# Mutating a minibinder against a Streptomyces PspA/IM30 family protein

Target, a PspA/IM30 family protein from Streptomyces: MSDWGVALIAAGSAIAGSVVTGWLTRSAGFRQAAAAQLAGEEQAAAARLAGEQQAQAVLKTVQQTLEAQARTQQLETKREVYVAFLQAAQALVEDRKRAQGALDEALLAEAQRTYQVLRLEGPDNVTAHAQFLMQAIDDSLADRSVGVAEIEHFLYNYVTVAQRHLLEPWGWMGRSRSYWIAGGTTEPPATAP

Starting binder: MDYEKMLNVHVLDFNEAAEAGKPDYVRQTFDLFRELFYISGDPDFLPYFEEMEEIFEEYLAAQ

The predicted pose of the binder on its target:
């Protein structure tokens, strides 16, 4: 990949050099040694400038390509992590919907494993929604008042937030925070119980 | 279940969607906030829900 920039620079320089050299070699109509020498020096300077400009353009293109490749790899890694947790969580939800047996502990262990990987790789709001889903599942095991409908809400919530961050991985985070709560400038409500 | 923390995260999601100019996501986030408020069953969150409802209506009117 990095060798493409060097190859393009070499090709551009060779083409420009060949044109200048050919023109000077054919110097038909030039009879004064001083005039030919001056014309050759001007064409060599132009070729050098063109080569420098082409080299700068290629370097910029290489940098942009490398940055795009890095972003693509990061997105693919995030997608794999988000989907792995989704698949594990969906398997748990489907197990709970069948309502016929005890929760499969292997499914729970896999969901917990993929959740921990997600905590390492995902942004805070995606991981927060994954945590809410895991908490709802845990609560459903301990307290029958948490049912399948509640778990499905948190599953849909996670999918919505994860999709949003996969579709726009760079546009949401790190920009100014505009708040539409209580006139657009306030902190979240006070929370002490 | 820490419903207050969950509601607060939804508000942050709402603000992010609004700043990004994504009305469909703003509506989705408000709908999720509303459903979570109902699931919580805690009347202490009613003023919070009513405030978010006003903010969402103001957002829609500004579109």

All structures here were computed, and each binding outcome is a prediction drawn from them, not a measurement.

## 1. Ile39Ala

For the Ile39Ala variant, predicted binding deteriorated relative to the starting design, which remained the reference. Ile39, in the binder's second helix, had packed against target His153. With alanine, no reliable complex emerged, suggesting that a methyl group was too small to maintain that contact.

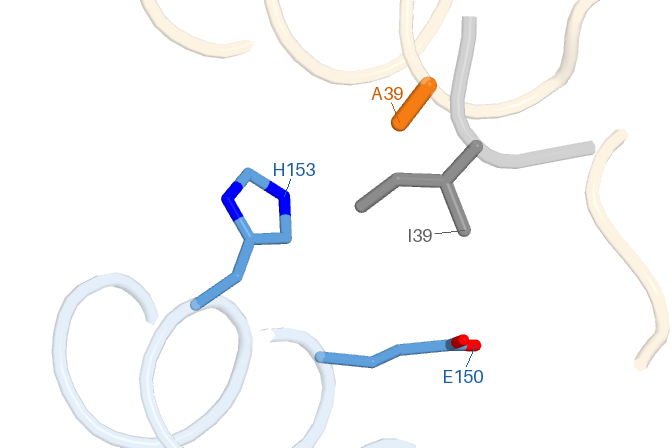
Ile39Ala near target Glu150 and His153, with the old side chain gray, the new one orange and target residues blue. Dashes in these pictures mark polar contacts in a single prediction; the description keeps to bonds found in a majority of the models.

## 2. Leu32Met

The Leu32Met variant was predicted to bind about as well as the reference and was not kept. In the second helix, leucine had touched target Tyr156, Asn157 and Thr160. Methionine touched only Asn157, and binder His10 lost its hydrogen bond to that residue, apparently at little cost.

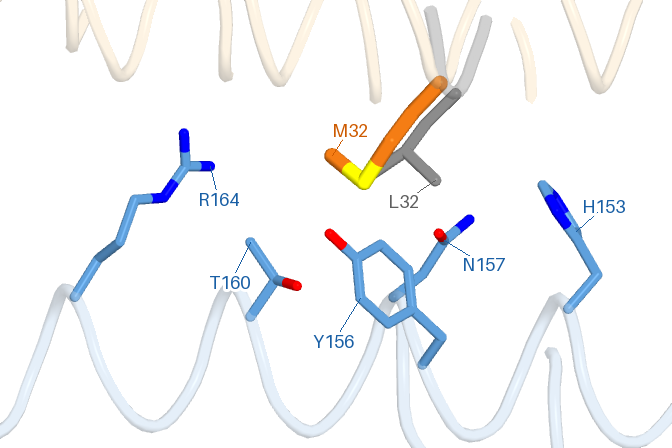
Leu32Met beside target Tyr156, Asn157 and Thr160.

## 3. Ala18Asp

Versus the reference, Ala18Asp was predicted to be the weaker binder. Ala18, in the first helix, had rested against target Trp180. The variant could not be docked with confidence, perhaps because a charged carboxylate suited that aromatic surface poorly.

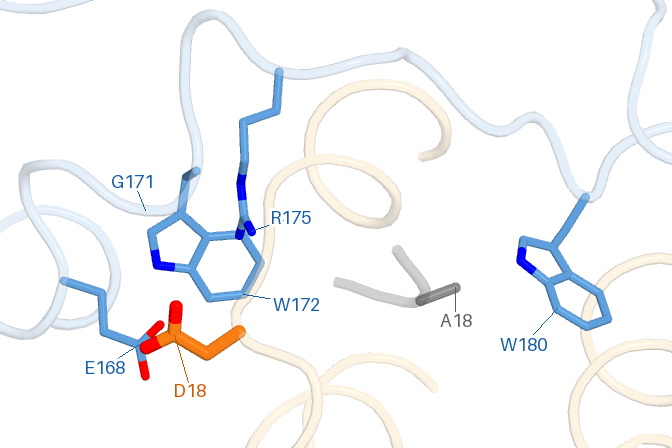
Ala18Asp, overlaid on the earlier design's pose, near target Trp172, Arg175 and Trp180.

## 4. Glu16Arg

The predicted effect of Glu16Arg on binding was negative. This first-helix glutamate had hydrogen-bonded to target Asn125 and packed against Trp172. Arginine left the binding mode uncertain, possibly because it was longer, oppositely charged and unable to accept the hydrogen bond.

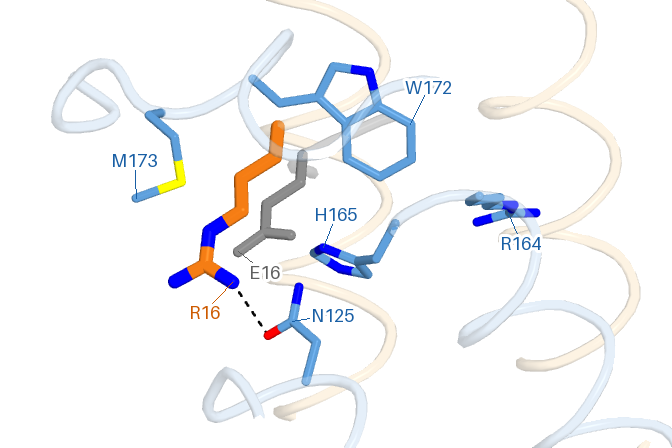
Glu16Arg near target Asn125, His165 and Trp172.

## 5. Leu32Val

For Leu32Val, modelled binding deteriorated. No dependable pose replaced leucine's contacts with target Tyr156, Asn157 and Thr160. Since methionine had been tolerated, valine was probably too short, and its beta branching may also have suited the helix less well.

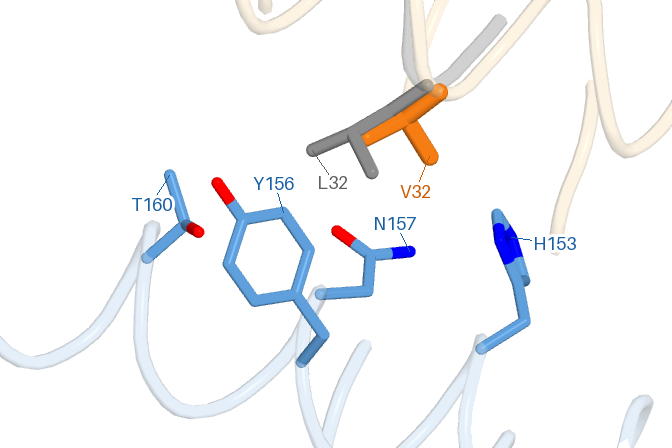
Leu32Val, overlaid on the earlier design's pose, near target Tyr156, Asn157 and Thr160.

## 6. Glu35Gln

With Glu35Gln, the interface was predicted to bind much as before, so the reference stood. This second-helix position lost its hydrogen bond to target His153 but still packed against it, while binder Gln28 gained a hydrogen bond to target Arg164. The negative charge appeared dispensable.

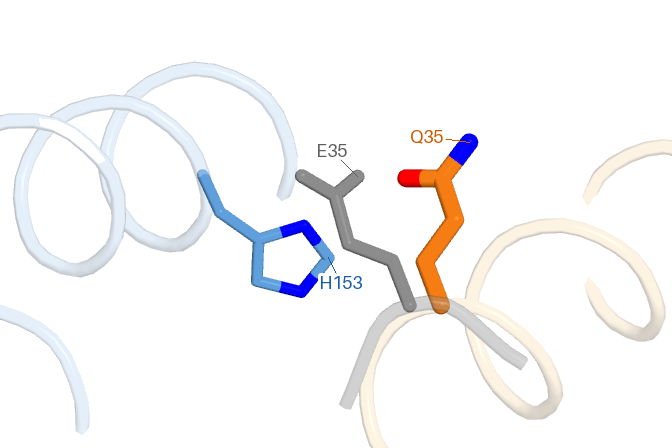
Glu35Gln beside target His153.

## 7. Glu4Tyr

Glu4Tyr was predicted to be about as good a binder as the reference and was not adopted. Early in the first helix, glutamate had only grazed target Pro189, whereas tyrosine packed against Pro188. Aromatic rings often stack well on proline, but this contact with the target's tail seemed to add little.

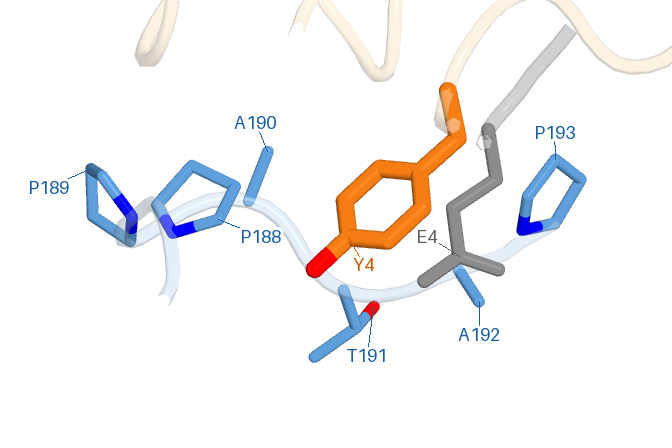
Glu4Tyr near target Pro188 and Pro189.

## 8. Ile39Phe

The predicted effect of Ile39Phe was positive, and it became the reference. Isoleucine had touched only target His153, while phenylalanine also reached Ala149 and Glu150. Binder Tyr3 gained a hydrogen bond to that same glutamate. Together with the alanine result, this suggested that position 39 rewarded a larger nonpolar surface.

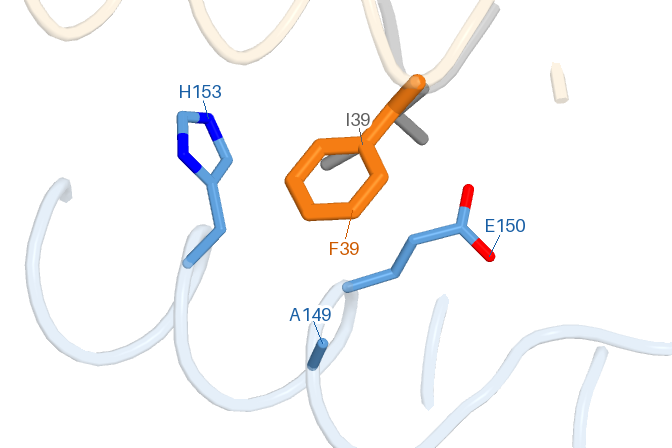
Ile39Phe beside target Ala149, Glu150 and His153.

## 9. Glu35Asn

For Glu35Asn, predicted binding declined. Glutamate had both packed against and hydrogen-bonded to target His153, but asparagine yielded no trustworthy complex. Because glutamine had been tolerated, shortening the side chain seemed a likelier cause in this background than removing its charge.

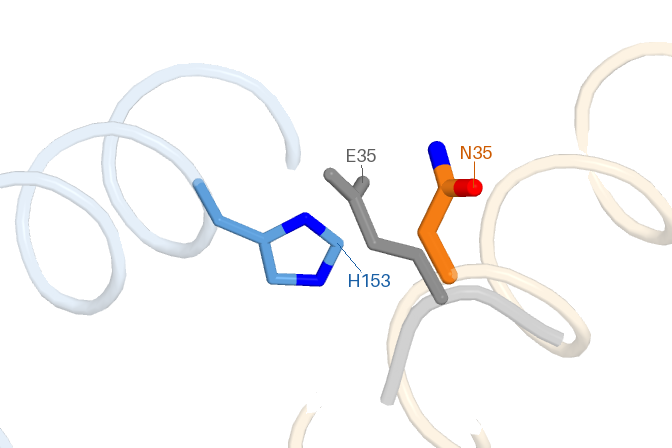
Glu35Asn near target His153.

## 10. His10Phe

With His10Phe, the interface was predicted to bind far better, making this the new reference. The first-helix histidine had hydrogen-bonded to target Asn157, whereas phenylalanine packed against target His129. A nonpolar ring may have been easier to bury between the helices than a polar imidazole.

Contacts also shifted elsewhere. Binder Lys5 gained a hydrogen bond to target Gln131, binder Leu36 reached target His153, and binder Met1 traded target Asp139 for Phe132. Binder Tyr3 and Ala18 lost their respective contacts with target Glu150 and Trp180.

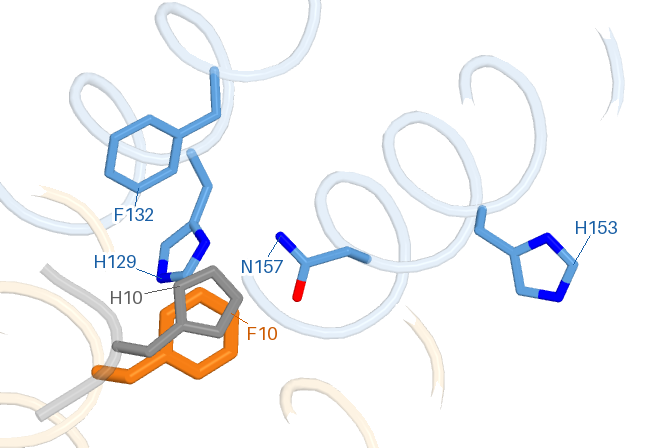
His10Phe among target His129, Phe132, His153 and Asn157.

## 11. Lys5Val

Against the reference, Lys5Val was the weaker binder in the prediction. Valine preserved this first-helix position's packing against target Phe132 but could not replace lysine's hydrogen bond to Gln131. That loss plausibly outweighed a hydrogen bond regained between binder Glu16 and target Asn125.

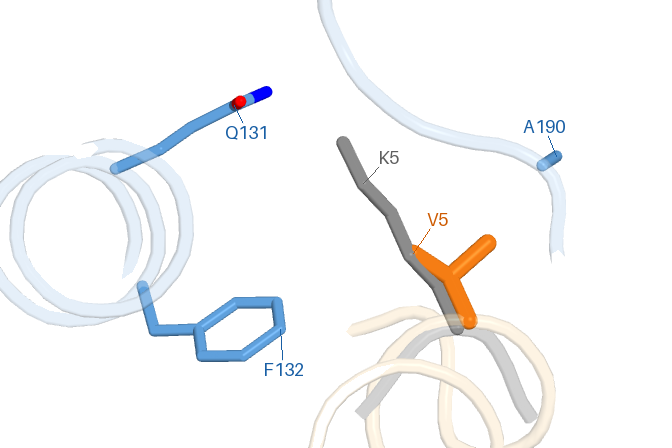
Lys5Val beside target Gln131 and Phe132.

## 12. Tyr25Phe

The computed effect of Tyr25Phe on binding was negative. In the second helix, tyrosine had packed against target Arg164 and Glu168, and phenylalanine retained only Arg164. The hydroxyl probably helped the ring meet this charged patch.

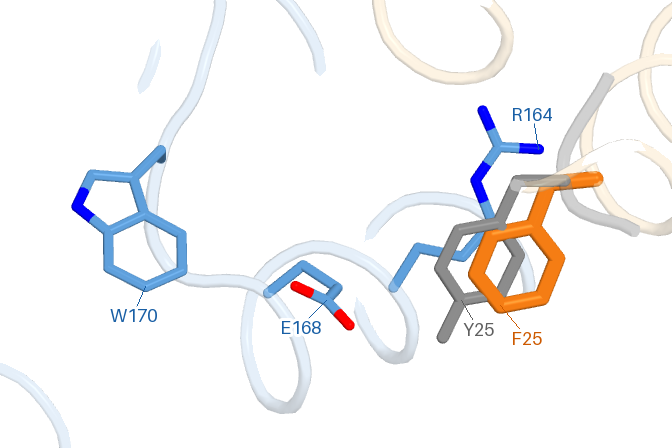
Tyr25Phe near target Arg164 and Glu168.

## 13. Leu36Glu

For Leu36Glu, predicted binding stayed about the same, and the reference was retained. This second-helix leucine had packed against target His153 and Phe154, while glutamate hydrogen-bonded to His153 and Asn157. Binder Glu16 also gained hydrogen bonds to target Asn125 and His165, among other shifts. The polar gains may simply have balanced the lost hydrophobic packing.

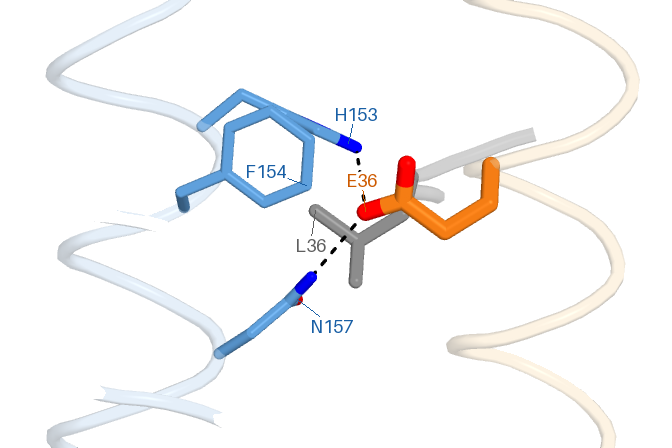
Leu36Glu among target His153, Phe154 and Asn157.

## 14. Gln28Asp

With Gln28Asp, the modelled interface bound worse. In the second helix, glutamine had packed against target Thr160 and hydrogen-bonded to Arg164. Aspartate hardly reached the arginine, so length seemed to matter more than complementary charge. New contacts from binder Phe10 and Tyr25, to target Asn157 and Glu168 respectively, did not compensate.

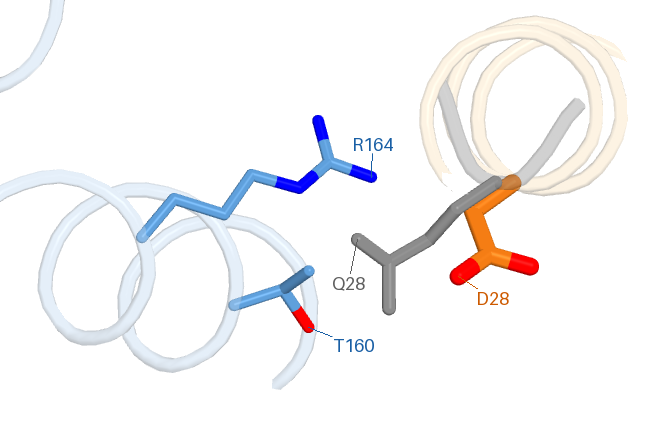
Gln28Asp near target Thr160 and Arg164.

## 15. Val9Leu

Versus the reference, Val9Leu was predicted to be a much weaker binder. Leucine kept this first-helix valine's contacts with target Ala128, His129 and Phe132 and added Asn125. However, binder Lys5 lost its hydrogen bond to target Gln131, and binder Leu36 lost contact with target His153. The larger side chain may have wedged a snug interface apart.

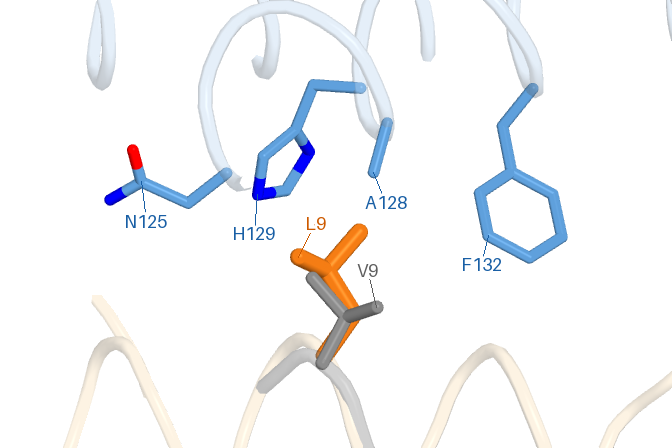
Val9Leu among target Asn125, Ala128, His129 and Phe132.

## 16. Leu32Met

The predicted effect of Leu32Met on the current reference was positive, and the mutation was carried forward. Leucine had packed against target Tyr156 and Thr160, whereas methionine met Asn157 and Thr160. Binder Glu16 regained its hydrogen bond to target Asn125, though weaker variants had done so too.

This mutation had been neutral earlier, when it cost binder His10 its hydrogen bond to target Asn157. With Phe10 in place there was no such bond to lose, which may explain the difference.

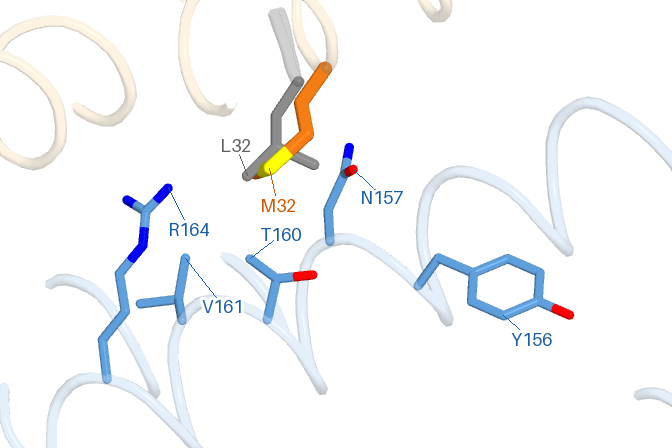
Leu32Met beside target Tyr156, Asn157 and Thr160.

## 17. Glu35Asn

For Glu35Asn, predicted binding this time remained essentially unchanged, and the mutation was not kept. Glutamate now only packed against target His153, as did asparagine. With no hydrogen bond at stake and a strengthened interface around it, the shorter side chain was apparently tolerable.

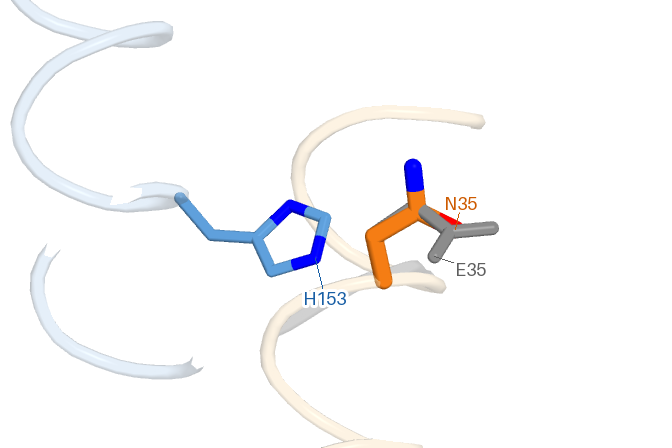
Glu35Asn beside target His153.

## The final design

The best design overall carried His10Phe/Leu32Met/Ile39Phe. It had a confidently modelled interface and was predicted to bind far better than the starting design.

Final sequence: MDYEKMLNVFVLDFNEAAEAGKPDYVRQTFDMFRELFYFSGDPDFLPYFEEMEEIFEEYLAAQ

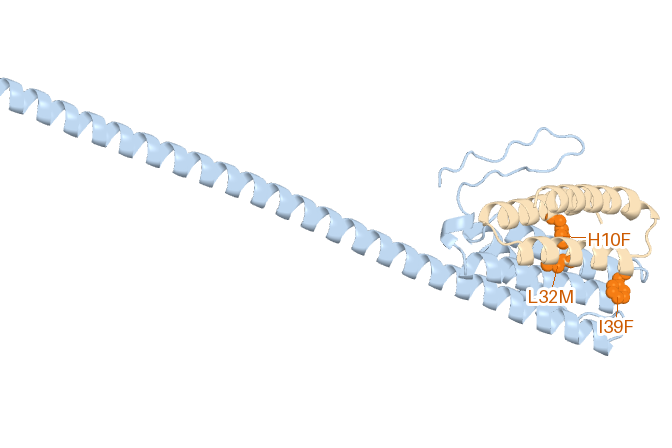
The final complex, with the target pale blue, the binder pale orange and the side chains at positions 10, 32 and 39 shown as orange spheres.

## What the predictions favor against this target

The predictions favored nonpolar side chains of the right size against the target's helices: binder Phe10 on target His129, binder Phe39 on target His153 and, once both were present, binder Met32 on target Asn157 and Thr160. Binder position 9 did much better with compact valine than with leucine against target Ala128, His129 and Phe132. Binder Met1 and Met6 also covered target Phe132 and Phe154, but were never varied.

Around this packing, the models favored polar side chains with enough reach: binder Lys5 to target Gln131, binder Glu16 to target Asn125 and His165, and binder Tyr25 and Gln28 to the patch around target Arg164. Binder Asp13, Lys22 and Thr29 supplied further, untested polar contacts. Binder positions 4 and 36 tolerated different chemistry, while tolerance at 35 depended on the background.

The predictions argued against shrinking binder positions 28, 32 or 39, enlarging 9, reversing the charge at 16, placing aspartate at 18, or removing the polar groups at 5 and 25. Extra contacts alone did not ensure better predicted binding, and a mutation's value could change once its neighbors had changed.